User: How does this nanobody sit on its target, a DUF2564 family protein?

Target: MGSHVNDFEEVKFRVETAQKMVGSATITMDPESLEHATNAVESARSQLEIMKSVATDLDEPFLINEEKKLSQCEHQLHEAKH

Starting nanobody: EVQLVESGGGLVQPGRSLTLSCAASGFTSSKYAMGWYRQAPGKQRELVAAIFDDSTNYADSVKGRFTISRDNAKNSIYLQMNSLRPEDTALYYCAILDFGDPDLFSPEGVDYWGQGTQVTVSS

This is the structural model for those sequences.
Amino acid sequence: MGSHVNDFEEVKFRVETAQKMVGSATITMDPESLEHATNAVESARSQLEIMKSVATDLDEPFLINEEKKLSQCEHQLHEAKH
Amino acid sequence: EVQLVESGGGLVQPGRSLTLSCAASGFTSSKYAMGWYRQAPGKQRELVAAIFDDSTNYADSVKGRFTISRDNAKNSIYLQMNSLRPEDTALYYCAILDFGDPDLFSPEGVDYWGQGTQVTVSS
Repeated sequence: MGSHVNDFEEVKFRVETAQKMVGSATITMDPESLEHATNAVESARSQLEIMKSVATDLDEPFLINEEKKLSQCEHQLHEAKH
Repeated sequence: EVQLVESGGGLVQPGRSLTLSCAASGFTSSKYAMGWYRQAPGKQRELVAAIFDDSTNYADSVKGRFTISRDNAKNSIYLQMNSLRPEDTALYYCAILDFGDPDLFSPEGVDYWGQGTQVTVSS
């Protein structure tokens, strides 16, 4: 019950955490930091996709903004791994 | 040598407030997502609040009543609990959330637990 009502705040927290971990990992470039950043990004992506599946039109601006942030994290992480 | 020590629990009347403290040692807590979980008898542990850097998240049942915070100088996190209700009765645990596990908020993804501090809200 309450978990779905809190899902937007959880997505925001996971995306913010992913942004911070990717930023740190792209500076240090060590395998453990890259692995932790990857997991944070995947966790945020999974939650964002769940929220998209239950979202209404009123949720769209929030979800578009979070999608942009997370896509940037995914791109940065991909570039760091090459 | 990683330790989490909770304190501040007790017996209080409905509508009152408590502040829980979690002192961390053996690691720098500001580098991790930390959180408060609770477990009522016969129920599963559930997330109450999480904090990473200055980002916070709350369970819907406590939003507006509870506030998580941290003091990096004391390597500690806190839970301010206002307007307590009987359904808040539980054993409260401080935890380190495991970034190595994609299910970040699940109790199974928790890296380290404290011993817990009991909060009982009763007339």

Reply: The structures and binding effects described here are all computed by a model, not measured. Numbering is sequential along each chain and follows no antibody scheme.

The nanobody lies against a largely helical surface. In CDR2, Ala50, Phe52, Ser55 and Asn57 gather around target Phe13, with Phe52 also reaching target Thr17, Lys20 and Met21. Binder Asp53 and Asp54 form salt bridges with target Lys20, and Ser55 hydrogen-bonds to target Glu16 and Lys20.

In CDR3, Phe99 rests against target Thr17, Met21 and His36, and Phe105 against target Glu10 and Phe13. The backbones of binder Phe99 and Pro102 hydrogen-bond to target Asn39 and Ser43, respectively. Framework Asp60 meets target Asn6.

User: What does p.Leu104Ala do in the binder?

Reply: Predicted binding is improved, and this mutant becomes the baseline. The CDR3 leucine only grazes target Phe13, Arg14 and Ser43, and alanine stays in light contact with Arg14 and Ser43. No new contact explains the gain, though shedding bulk may let the loop settle more easily.

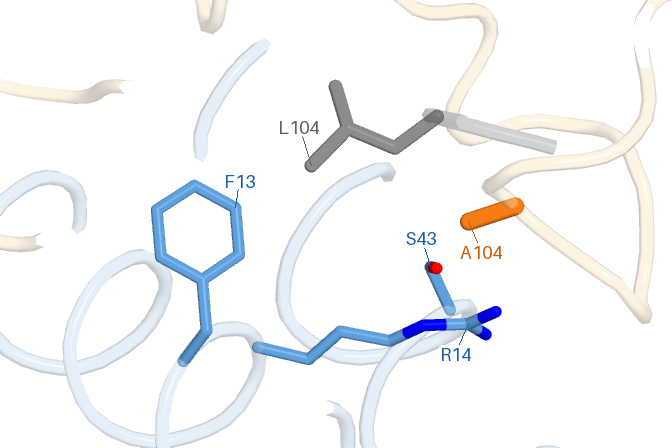
The p.Leu104Ala site, with the old side chain in gray, the new one in orange, and target Phe13, Arg14 and Ser43 in blue. These views use one predicted model apiece and draw its polar contacts as dashes; the discussion ignores those that don't recur across predictions.

User: And p.Asp103Arg, next door?

Reply: It ranks lower, so Asp103 stays. The aspartate forms a salt bridge with target Arg14, although it also lies near the like-charged Glu10. The arginine mutant cannot be placed reliably. Facing Arg14 with another positive charge probably costs more than any attraction to Glu10 returns.

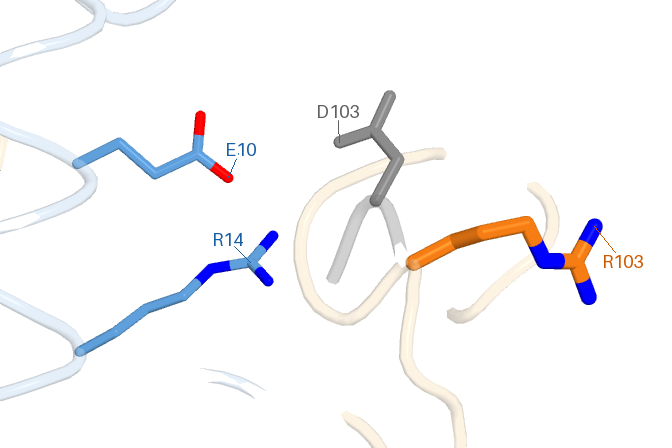
The p.Asp103Arg edit beside target Glu10 and Arg14.

User: How does p.Asp53Thr fare in CDR2?

Reply: Predicted binding is reduced, and the edit is dropped. Binder Asp53 lies against target Lys20 and pairs with its charge, whereas the mutant has no dependable modelled pose. Threonine is neutral and branches close to the backbone, so it may fit poorly against the lysine, but this comparison alone cannot separate shape from charge.

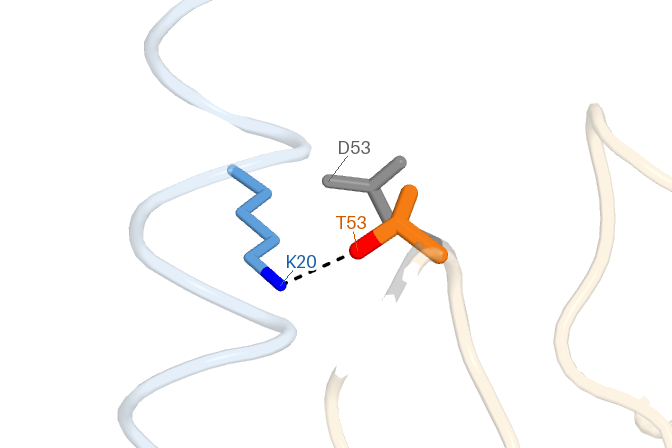
The p.Asp53Thr edit with target Lys20.

User: What about p.Phe105Leu?

Reply: This mutant ranks far lower, and the baseline keeps Phe105. That CDR3 ring presses against target Glu10 and Phe13. With leucine, the binding arrangement is too uncertain to describe. Since leucine is also hydrophobic, the loss suggests that the broad, flat aromatic surface matters here.

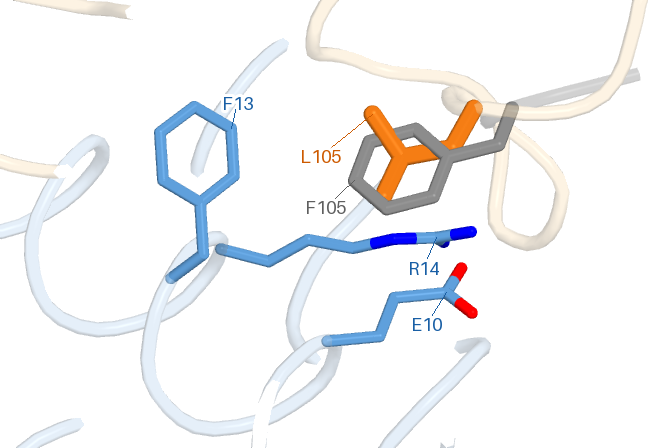
The p.Phe105Leu mutant laid onto the baseline's pose, with target Glu10, Phe13 and Arg14.

User: What happens with p.Phe99His?

Reply: Predicted binding is greatly reduced, so the baseline stands. In that baseline, binder Phe99 lies across target Thr17, Met21, Asn39, Ala40 and Ser43. The histidine mutant yields no trustworthy placement. Its ring is much more polar, and plausibly a poor match for the nonpolar parts of this patch.

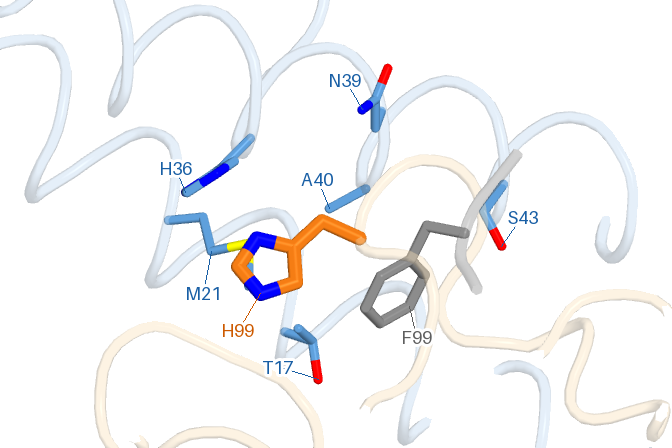
The p.Phe99His mutant overlaid on the baseline's pose, with target Thr17, Met21, His36, Asn39, Ala40 and Ser43.

User: Where does p.Asn57Leu rank?

Reply: Far higher, and it joins p.Leu104Ala in the baseline. The CDR2 asparagine contacts only target Phe13, while leucine keeps that contact and extends to Val5, Glu9 and Glu10. A nonpolar side chain likely suits the valine, the aromatic ring and the carbon stems of the glutamates. Elsewhere, binder Glu46 gains contact with target Gly2 and hydrogen bonds to Ser3, which may contribute.

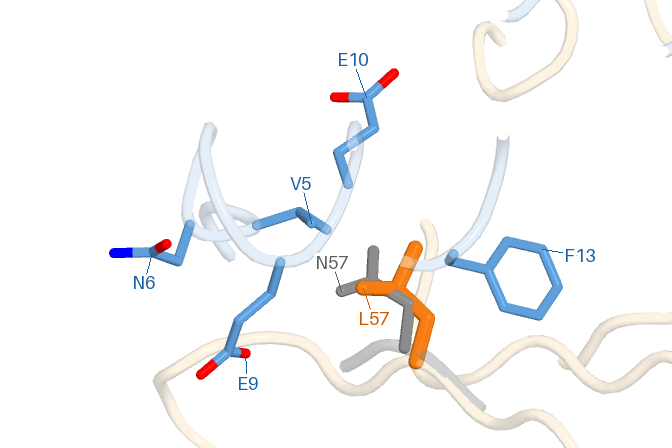
The p.Asn57Leu edit among target Val5, Asn6, Glu9, Glu10 and Phe13.

User: What does p.Phe99Met do?

Reply: It improves predicted binding and is carried forward. Phenylalanine spans target Thr17, Met21, Asn39, Ala40 and Ser43. Methionine keeps Thr17 but otherwise turns to target Phe13 and Arg14, with a hydrogen bond from its backbone to Arg14. The backbones of binder Asp101 and Pro102 gain hydrogen bonds to target Arg14 and Gln47, respectively, and binder Asp60 no longer sits close to the like-charged target Glu9. A flexible side chain that is still hydrophobic may let CDR3 seat itself better.

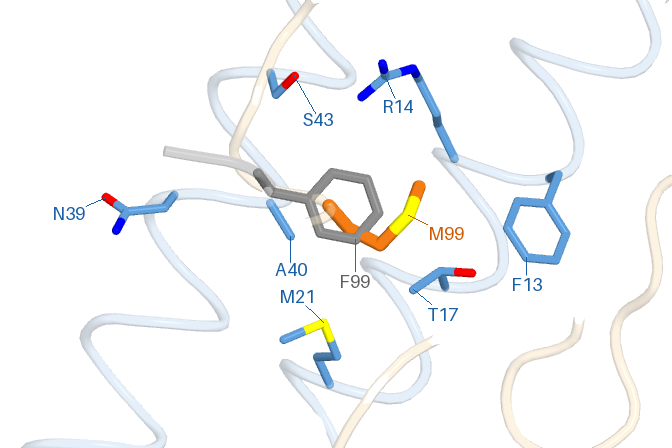
The p.Phe99Met edit with target Phe13, Arg14, Thr17, Met21, Asn39, Ala40 and Ser43.

User: And p.Ala59Ser?

Reply: It ranks about level with the baseline and is not adopted. Ala59, in CDR2, brushes target His4 and Val5, and serine adds only a faint touch on Ser3. Binder Phe105 also picks up contact with target Arg14. Either small side chain seems acceptable at this edge of the interface.

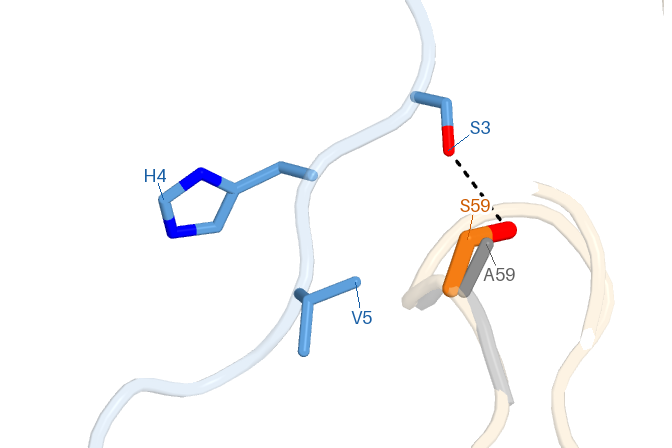
The p.Ala59Ser edit near target Ser3, His4 and Val5.

User: How does p.Leu57Tyr compare?

Reply: The mutant ranks lower, so Leu57 remains. Tyrosine keeps target Glu9, Glu10 and Phe13 but loses Val5. Binder Asp60 gives up its backbone pairing with target His4, instead touching Val5 and hydrogen-bonding to Asn6, while binder Ala33 gains contact with target Phe13. The larger ring may disturb the fit against the target's N-terminal loop more than these additions can repay.

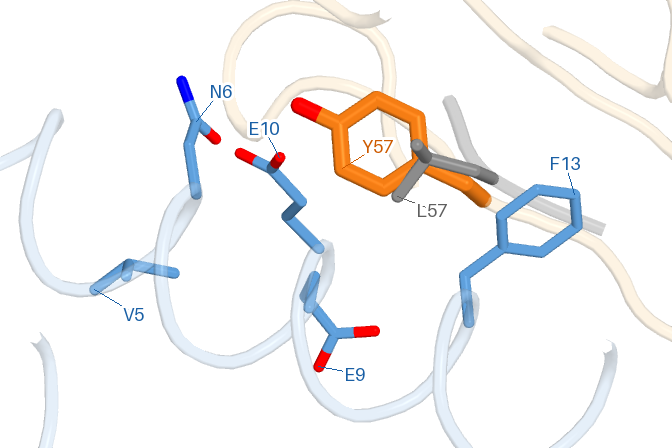
The p.Leu57Tyr edit among target Val5, Asn6, Glu9, Glu10 and Phe13.

User: What is the result for p.Asp54Gly?

Reply: Predicted binding is sharply reduced, and Asp54 is retained. This CDR2 aspartate forms a salt bridge with target Lys20, and the glycine mutant has no reliable pose. Glycine removes the carboxylate and also loosens the backbone, so either change could be responsible.

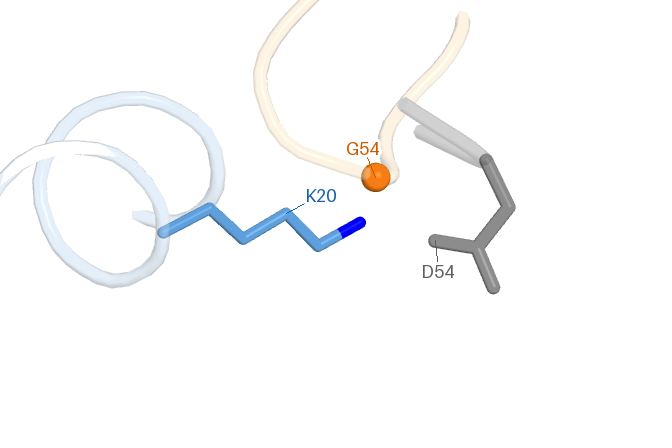
The p.Asp54Gly mutant superimposed on the baseline's pose, with target Lys20.

User: What about p.Phe52Asp?

Reply: It ranks lower and is set aside. Binder Phe52 covers target Phe13, Thr17, Lys20 and Met21. Aspartate still meets Phe13 and Lys20, adding a hydrogen bond to Thr17 and a salt bridge to Lys20, but no longer reaches Met21. Meanwhile, binder Asp54 loses its own bridge to that lysine, and Pro102 loses its backbone bond to target Gln47. The new polar contacts appear to come at the expense of existing ones and of hydrophobic cover.

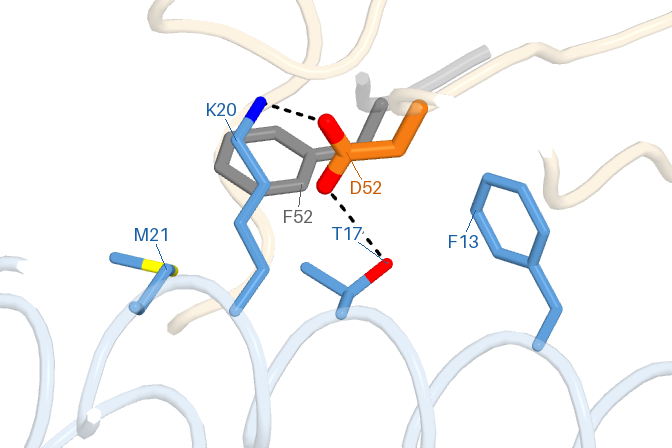
The p.Phe52Asp edit facing target Phe13, Thr17, Lys20 and Met21.

User: How does p.Asp53Gln turn out?

Reply: Predicted binding is essentially unchanged, and the baseline keeps Asp53. Glutamine loses the salt bridge but still lies against target Lys20, and binder Phe105 gains contact with target Arg14. Taken with the threonine result, this suggests that fit against the lysine matters more at position 53 than charge does.

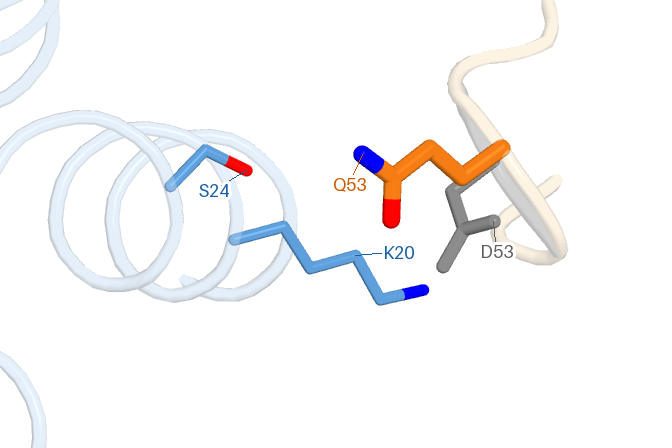
The p.Asp53Gln edit with target Lys20 and Ser24.

User: And p.Pro102Glu in CDR3?

Reply: The ranking hardly moves, so proline stays. With either residue, the backbone hydrogen-bonds to target Arg14 and Gln47. Glutamate also touches and hydrogen-bonds to target Ser46, but binder Met99 loses its backbone bond to Arg14. The gain and loss may roughly cancel.

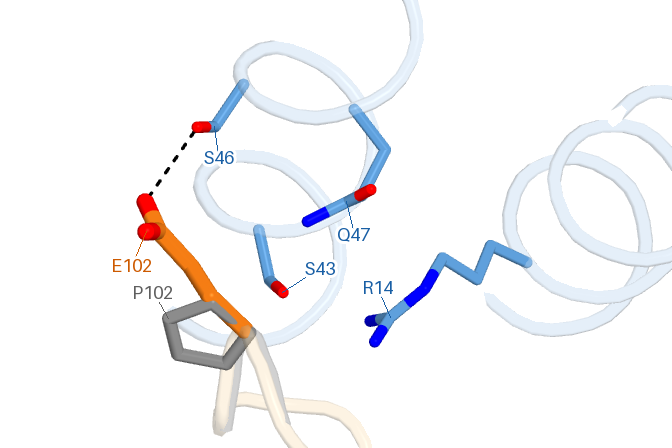
The p.Pro102Glu edit beside target Arg14, Ser43, Ser46 and Gln47.

User: What does p.Tyr32Phe do in CDR1?

Reply: It leaves predicted binding about the same and is not taken forward. Tyrosine only skims target His36, and phenylalanine makes no consistent target contact, so the hydroxyl seems to add little. Elsewhere, binder Phe105 gains contact with target Arg14, while binder Asp60 comes near the like charge of target Glu9.

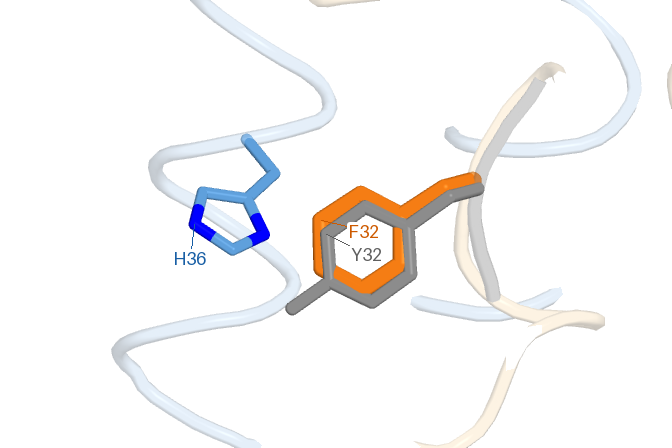
The p.Tyr32Phe edit near target His36.

User: Where does p.Ala104Tyr rank?

Reply: Lower than the baseline, which keeps Ala104. Alanine scarcely reaches target Arg14, whereas tyrosine rests against it, so the contacts alone do not explain the drop. With both leucine and tyrosine ranking below alanine, this CDR3 position appears to favor a small residue.

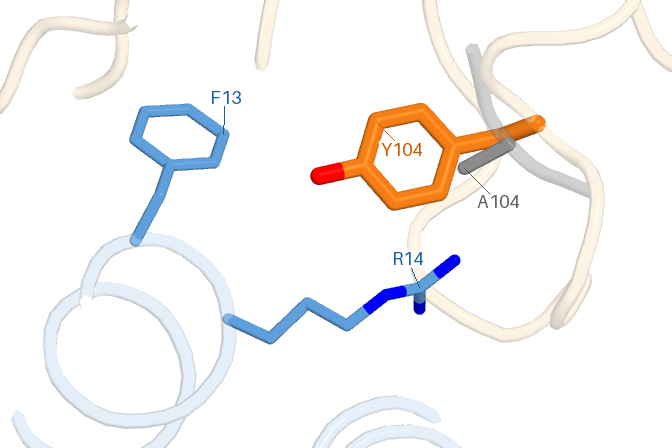
The p.Ala104Tyr edit with target Phe13 and Arg14.

User: What happens with p.Gly100Ser?

Reply: Predicted binding is reduced, and glycine is kept. Binder Gly100 lies lightly against target Asn39, Ala40 and Ser43. Serine makes firmer contact with Asn39, and binder Phe105 gains contact with target Arg14. Neither change accounts for the loss, but CDR3 may need the compactness or backbone freedom of glycine here.

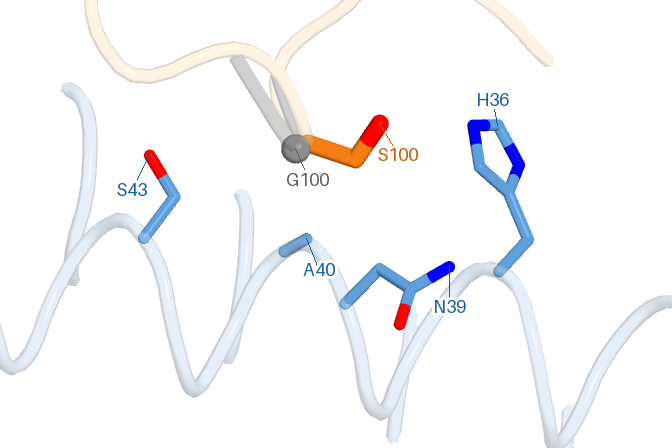
The p.Gly100Ser edit beside target His36, Asn39, Ala40 and Ser43.

User: Which design ranks highest overall?

Reply: The baseline carrying p.Asn57Leu + p.Phe99Met + p.Leu104Ala, which ranks far higher than the start and has a confidently predicted interface.

Final nanobody: EVQLVESGGGLVQPGRSLTLSCAASGFTSSKYAMGWYRQAPGKQRELVAAIFDDSTLYADSVKGRFTISRDNAKNSIYLQMNSLRPEDTALYYCAILDMGDPDAFSPEGVDYWGQGTQVTVSS

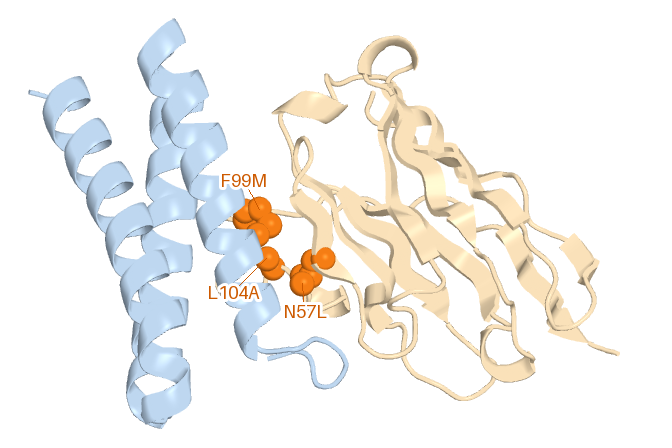
The whole final complex, with the target in pale blue, the binder in pale orange, and the side chains that differ from the start as orange spheres.

User: What does this target want from a binder?

Reply: The predictions favor a hydrophobic cluster around target Phe13, supplied by binder Ala50, Phe52, Leu57, Met99 and Phe105. Among the residues compared, they prefer aromatic rings at 52 and 105, a medium aliphatic side chain at 57, and a flexible nonpolar one at 99.

They also favor polar partners around that cluster. Target Lys20 is met by binder Asp53, Asp54 and Ser55, with aspartate worth keeping at 54 and glutamine tolerated at 53. The CDR3 backbone hydrogen-bonds to target Arg14 and Gln47, and that loop does best with small residues at 100 and 104. In the framework, Asp60 pairs backbone to backbone with target His4 and Lys63 forms a salt bridge with target Glu9, though no edit tests either. Binder positions 32, 59 and 102 accept the substitutions tried without predicted benefit.

The predictions argue against polar replacements at binder positions 52 and 99, threonine at 53, glycine at 54, tyrosine at 57, a positive charge at 103, leucine at 105, and extra bulk at 100 or 104, even where that bulk adds a contact.